# Side-chain substitutions in a minibinder against a DinB family protein

The site on this bacterial DinB family protein poses a mixed chemical problem. Histidines cluster beside exposed tyrosines, and both present rings that can pack against carbon or form hydrogen bonds, so a binder must reconcile nonpolar fit with polar pairing. The starting point is a 63-residue helical minibinder. All structures and binding outcomes here are computed, and none has been tested by experiment.

Target: MIDAIEQNLNRGVQLLKNISEEEYRNTTIAPYYSSIGGHVRHILDVFDCVFEGLNSGNINLINRKRNLRVEQFTEEGIQYFEEIIEKLQQLNSEDFNKIVKVTDDLGLGVLTVDYTLGGILIQAHSHAIHHFASLGYIISQLGISLPDNDFGFNPTTPKQH

Starting binder: QSREEIMAGFAKVSPEDLAMIYAGAPEDKREFGMTDEQYEEAISIFEEYFEKNGLTEYLEAAN

This is the structural model for those sequences.
Amino acid sequence: MIDAIEQNLNRGVQLLKNISEEEYRNTTIAPYYSSIGGHVRHILDVFDCVFEGLNSGNINLINRKRNLRVEQFTEEGIQYFEEIIEKLQQLNSEDFNKIVKVTDDLGLGVLTVDYTLGGILIQAHSHAIHHFASLGYIISQLGISLPDNDFGFNPTTPKQH
Amino acid sequence: QSREEIMAGFAKVSPEDLAMIYAGAPEDKREFGMTDEQYEEAISIFEEYFEKNGLTEYLEAAN
């Protein structure tokens, strides 16, 4: 589990090392007009919420840092990725069955629910996978070339249709 | 960008990736501050693309 999450987050680091600040901030790609930087900050804020609540056992998914520098500067994004990866590496798999309380807004109000630590980490990773698909789409539309074997975002062959 | 141009862009990535992007739309609406109109337009473009290309299984799986 941790190795798969870490591997995917490292792909994010490699992406950010290979794009310009202009590409990182770009918001011209339909239909969402979202930026690479926006998706990156959102992925990492969810993991950050998990780690911020780890010692107390209270994870608040509503209270996100929303550091706009992370959305604007690739170096800030890389540093944030690396901080989250380091915290993941320090986890003990024996703790994954421990109960944590997770607070979120489900659109109708604030709710707190019991999770296992492993369960909330799987959810954070599943959430990240959705954003990685969006990153891959944005990269494709901007015509960004990525190194082979380091990036799971980019289709490796031309479409046949 | 026209709807046709957007759907031409969709053709450059896998249907599986598009399905994941489509499935994430409610969260993206909240997180990127999309209006109801912007959200519905985006959804309708995905739905039109999946229907026109015989990919309707992704409409069911994503919802």

Each mutant is built on, and compared with, the best design so far, called the reference. Residues belong to the binder unless assigned to the target.

## G9S/K12E

The binder is altered by G9S/K12E, and its predicted grip on the target stays about as it was. In helix 1, G9's backbone hydrogen bond to target Q141 gives way to a bond from S9 to target Y137. E12 bonds to target Q141, which K12 only grazes. These polar exchanges may offset each other, and the reference stands.

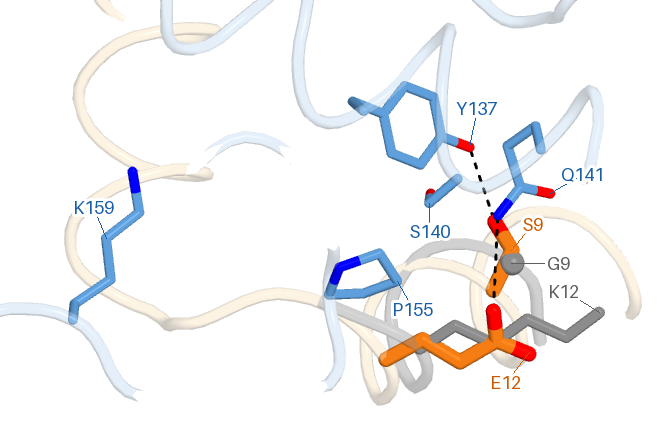
G9S/K12E near target Y137, S140 and Q141, with old side chains in gray, new ones in orange and target residues in blue. Only one of the repeated predictions is pictured each time, with dashes for its possible hydrogen bonds; the text counts only contacts that most of the models share.

## G24Q/E27S

Note on G24Q/E27S: predicted binding stays roughly put. In helix 2, Q24 rests against target H130 and H131 and bonds to the latter's backbone, where glycine makes little contact. S27, however, loses the glutamate's hydrogen bond to target H127. Gain and loss plausibly cancel, and neither mutation is kept.

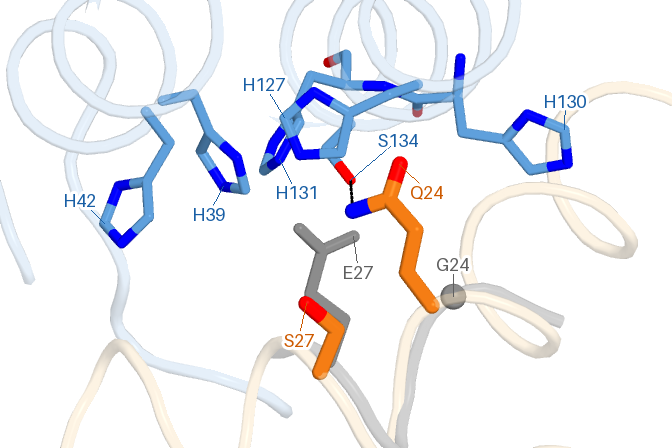
G24Q/E27S beside target H127, H130 and H131.

## G9L/A11W

G9L/A11W appears, in the model, to impair binding. L9 retains the backbone bond to target Q141 and adds packing there, while W11 reaches target P158 from a previously unengaged position. Elsewhere, M20 gains a backbone bond to target H130 and D28 stops packing against target Y32. The mostly added contacts do not explain the decline, and the pair is discarded.

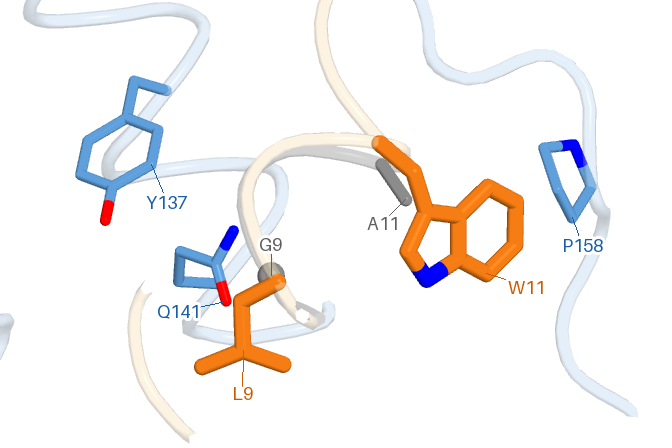
G9L/A11W with target Y137, Q141 and P158.

## L18Y/E31K

With L18Y/E31K, the predicted grip is greatly loosened. No reliable bound arrangement emerges, so the new contacts are unknown. In the reference, L18 has no stable target contact, whereas E31, also in helix 2, bonds to target H42 and forms a salt bridge with target R66. Lysine might be repelled there, although the tyrosine could also contribute. The reference is unchanged.

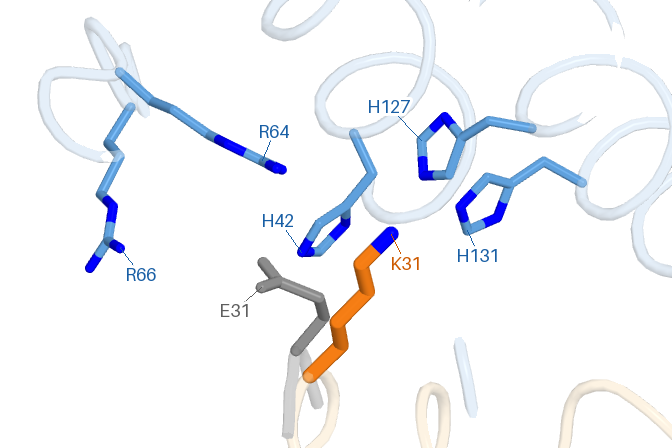
E31K and target H42, R64 and R66.

## V13F/S14P

Note on V13F/S14P: predicted binding goes up. In the loop after helix 1, V13 touches only target Y137, whereas F13 spreads across target G136, Y137 and S140. P14 makes no lasting contact but may stiffen the loop. L18 also settles against target Y137, while I21 and A25 lose interactions with target Y32. The broader aromatic coverage is a plausible cause, though it is not tested alone. This mutant becomes the reference.

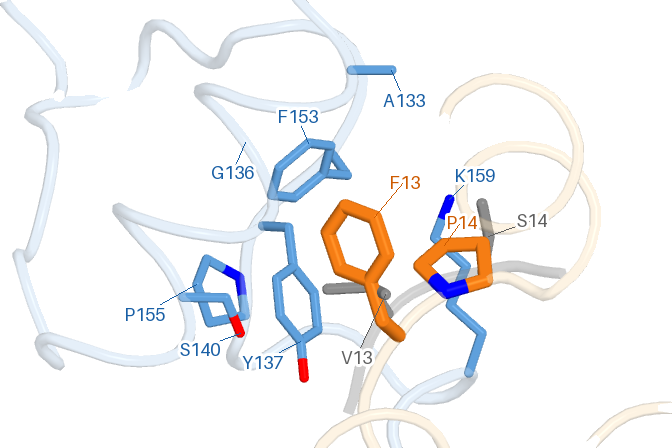
V13F/S14P near target G136, Y137, S140 and P155.

## A23V/D28Y

A23V/D28Y is predicted to improve binding. Neither residue at position 23 holds a contact in this comparison. Further along helix 2, D28 offers a hydrogen bond to target H130, whereas Y28 nestles among target Y32, H39 and H131 and bonds to target S134. A ring bearing a hydroxyl seems well suited to this aromatic yet polar pocket. I21 and A25 also recover their interactions with target Y32, and both mutations are carried forward.

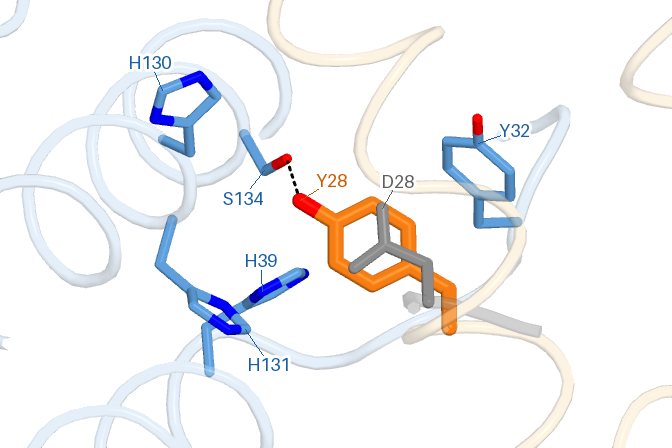
D28Y among target Y32, H39, H130, H131 and S134.

## I21V/N63Q

The reference is altered by I21V/N63Q, and its modelled grip is tightened. V21, in helix 2, keeps the backbone bond to target Y32 and the packing against target Y32 and A133, but relinquishes target S134 and Y137. The C-terminal residue stays unengaged. Y28 now packs against target S134, so the smaller valine may let its neighbour seat better. The pair is retained.

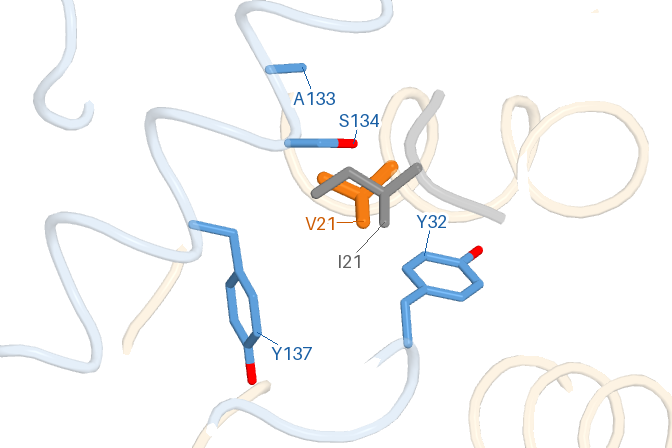
I21V beside target Y32, A133, S134 and Y137.

## D17E/E27D

Note on D17E/E27D: computed binding goes up. Position 17, in helix 2, remains marginal to the interface. The shorter D27 lies against target H127 instead of bonding to target H127 and H131. Meanwhile, Y28 gains a hydrogen bond to the backbone of target H130, and F10 gains a backbone bond to target Y137. Any benefit may therefore be indirect. This mutant is the new reference.

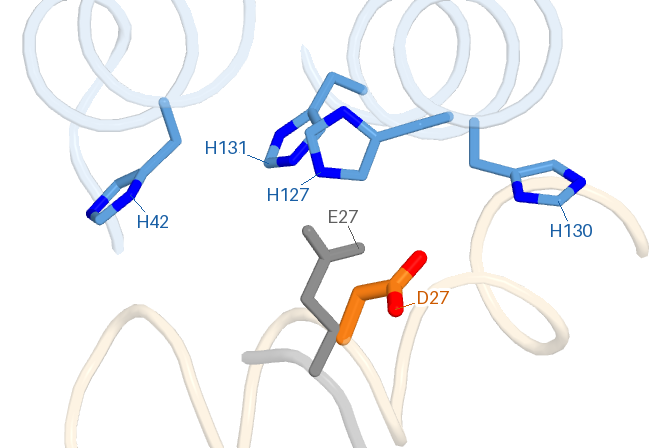
E27D near target H127, H130 and H131.

## A25R/E31L

A25R/E31L appears to impair predicted binding severely. L31 still touches target H42 but cannot reproduce the glutamate's hydrogen bonds to target H127 and H131. In the same helix, R25 only skims target Y32, against which alanine fits closely, and V21 loses its hold on that tyrosine too. Both polar pairing and close packing seem to suffer, and the reference stands.

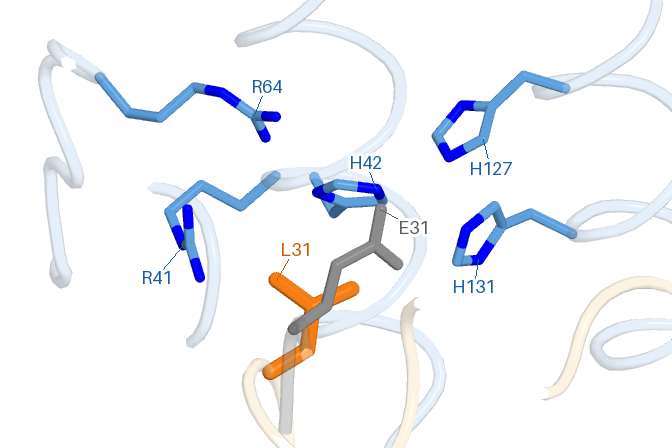
E31L with target H42, H127 and H131.

## Y28D/F46Q

After Y28D/F46Q, the predicted grip is loosened. Restoring aspartate leaves only glancing contact with the pocket of target Y32, H39, H131 and S134. In helix 3, Q46 bonds to and touches target Y32 but loses the phenylalanine's packing against target P31. New hydrogen bonds from Q46 and D27 apparently cannot compensate for removing two rings. Neither mutation is kept.

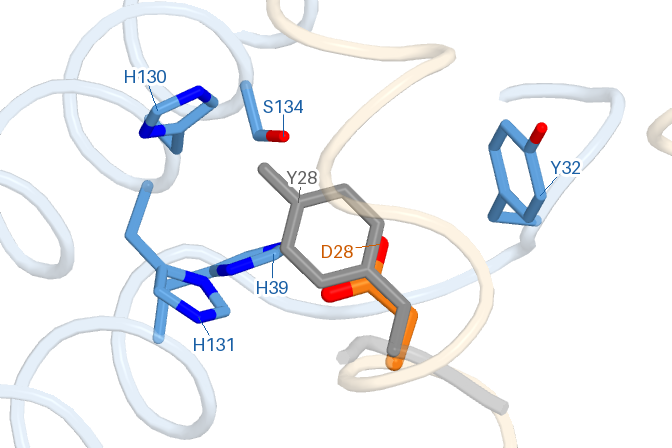
Y28D among target Y32, H39, H131 and S134.

## F10R/R30M

Note on F10R/R30M: predicted binding goes down sharply. F10, in helix 1, spans target P31 and Y137, whereas R10 engages only the tyrosine. In helix 2, M30 forfeits the arginine's salt bridge to target D104 and its hydrogen bond to the backbone of target D105. Removing a positive charge near target R64 seemingly cannot offset these combined losses, and the pair is dropped.

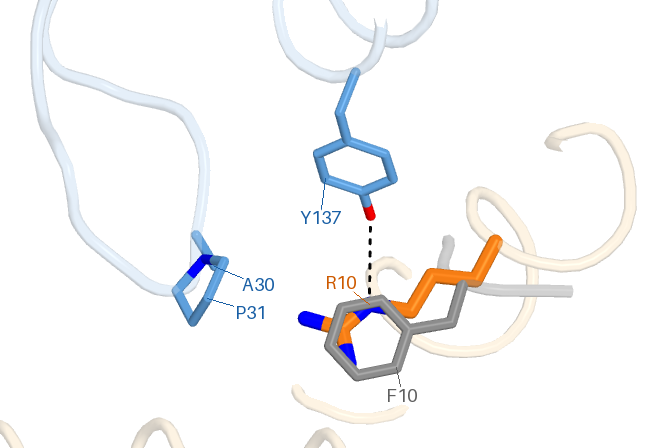
F10R beside target A30, P31 and Y137.

## V23N/F32L

V23N/F32L is expected to impair binding. V23, which in the current reference rests against target H130, becomes an asparagine that scarcely reaches it. At the end of helix 2, F32 covers target S34, G38, H39 and H42, while leucine retains only the first of these. Reduced nonpolar coverage probably accounts for the decline, and the reference is retained.

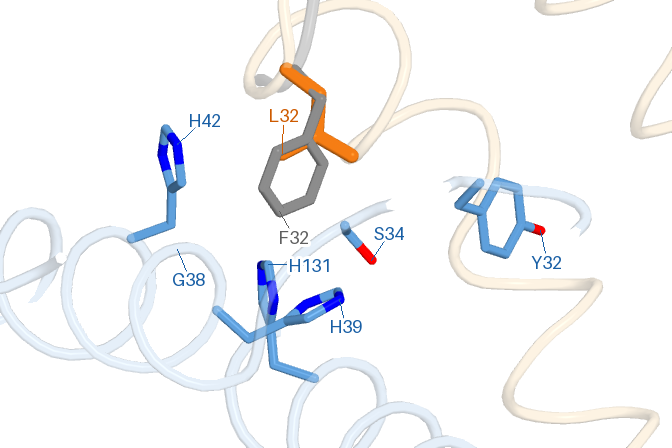
F32L near target S34, G38, H39 and H42.

## V21R/F32Y

The binder is altered by V21R/F32Y, and its computed grip is greatly loosened. R21 keeps the valine's contacts and adds target Y137. The binder's new tyrosine preserves the phenylalanine's contacts and bonds to the backbone of target H39. These local gains do not explain the result. Burying a charge or a hydroxyl may be costly, and F10, V23 and D27 each lose an interaction. The pair is not adopted.

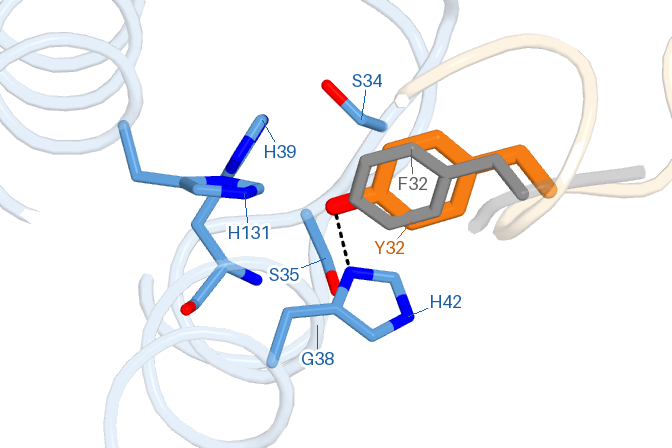
F32Y beside target S34, G38, H39 and H42.

## L18Y/A42I

Note on L18Y/A42I: modelled binding falls steeply. Y18 loses the leucine's contact with target Y137. In helix 3, I42 meets target P31 and Y32 just as alanine does, while M20 and V21 each lose a contact. Extra bulk at either position could disturb the fit. Both mutants containing L18Y fare poorly, but neither isolates it. The reference stands.

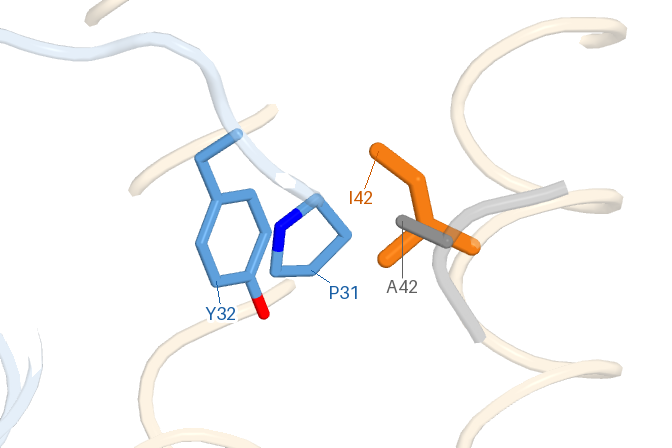
A42I against target P31 and Y32.

## E31D/F46Y

E31D/F46Y appears, by computation, to impair binding greatly. D31 keeps the charge and the contacts with target H42 but loses the bonds to target H127 and H131, presumably because it is too short. Y46 touches target P31 and Y32 as phenylalanine does, and its hydroxyl finds no target partner. The lost histidine bonds offer the more direct explanation, though either mutation may contribute. Neither is kept.

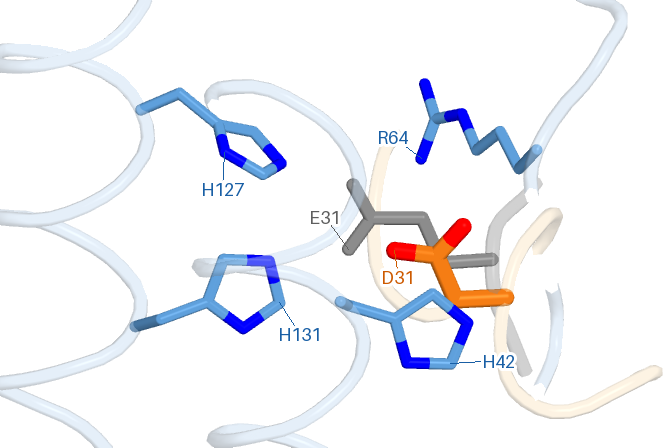
E31D with target H42, H127 and H131.

## M20T/M34F

With M20T/M34F, the predicted grip is essentially unchanged. In helix 2, T20 preserves the methionine's contact with target H130 and adds target A133. F34, in the following loop, lies against target Y32 as methionine does. Both positions seem to tolerate these replacements, and the reference remains.

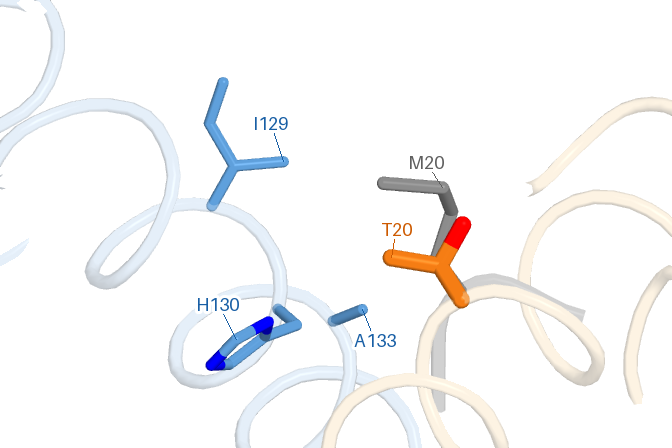
M20T near target I129, H130 and A133.

## The resulting design

The best design carries V13F/S14P/D17E/I21V/A23V/E27D/D28Y/N63Q. It is predicted to bind far better than the starting binder, with a confidently modelled interface.

Final binder: QSREEIMAGFAKFPPEELAMVYVGAPDYKREFGMTDEQYEEAISIFEEYFEKNGLTEYLEAAQ

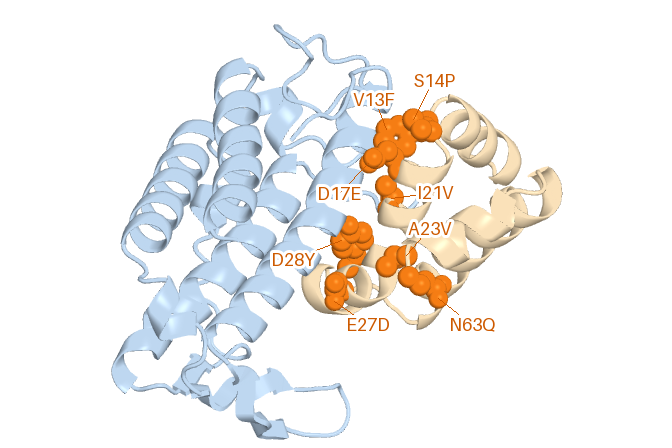
The final complex, with the target in pale blue, the binder in pale orange and side chains that differ from the start as orange spheres.

## What the predictions favor

Because mutations are made in pairs, individual preferences remain inferences. The predictions favor aromatic coverage: F10 and F13 around target Y137, Y28 between target Y32 and the histidines, F32 over target G38 and H39, and F46 against target P31 and Y32. Compact nonpolar residues at 21, 23, 25 and 42, together with leucine at 18, fill in around these rings.

Charged side chains seem to need both the appropriate sign and sufficient reach. E31 extends to target H127 and H131, R30 pairs with target D104, and a short aspartate suffices at 27. Positions 20 and 34 allow some variation.

The predictions argue against replacing E31 with a shorter, nonpolar or positive residue, placing arginine at the packing positions 10, 21 and 25, or enlarging 18 and 42. They also favor leaving the interface rings intact, without adding hydroxyls to F32 or F46. Extra contacts alone do not ensure better predicted binding to this target.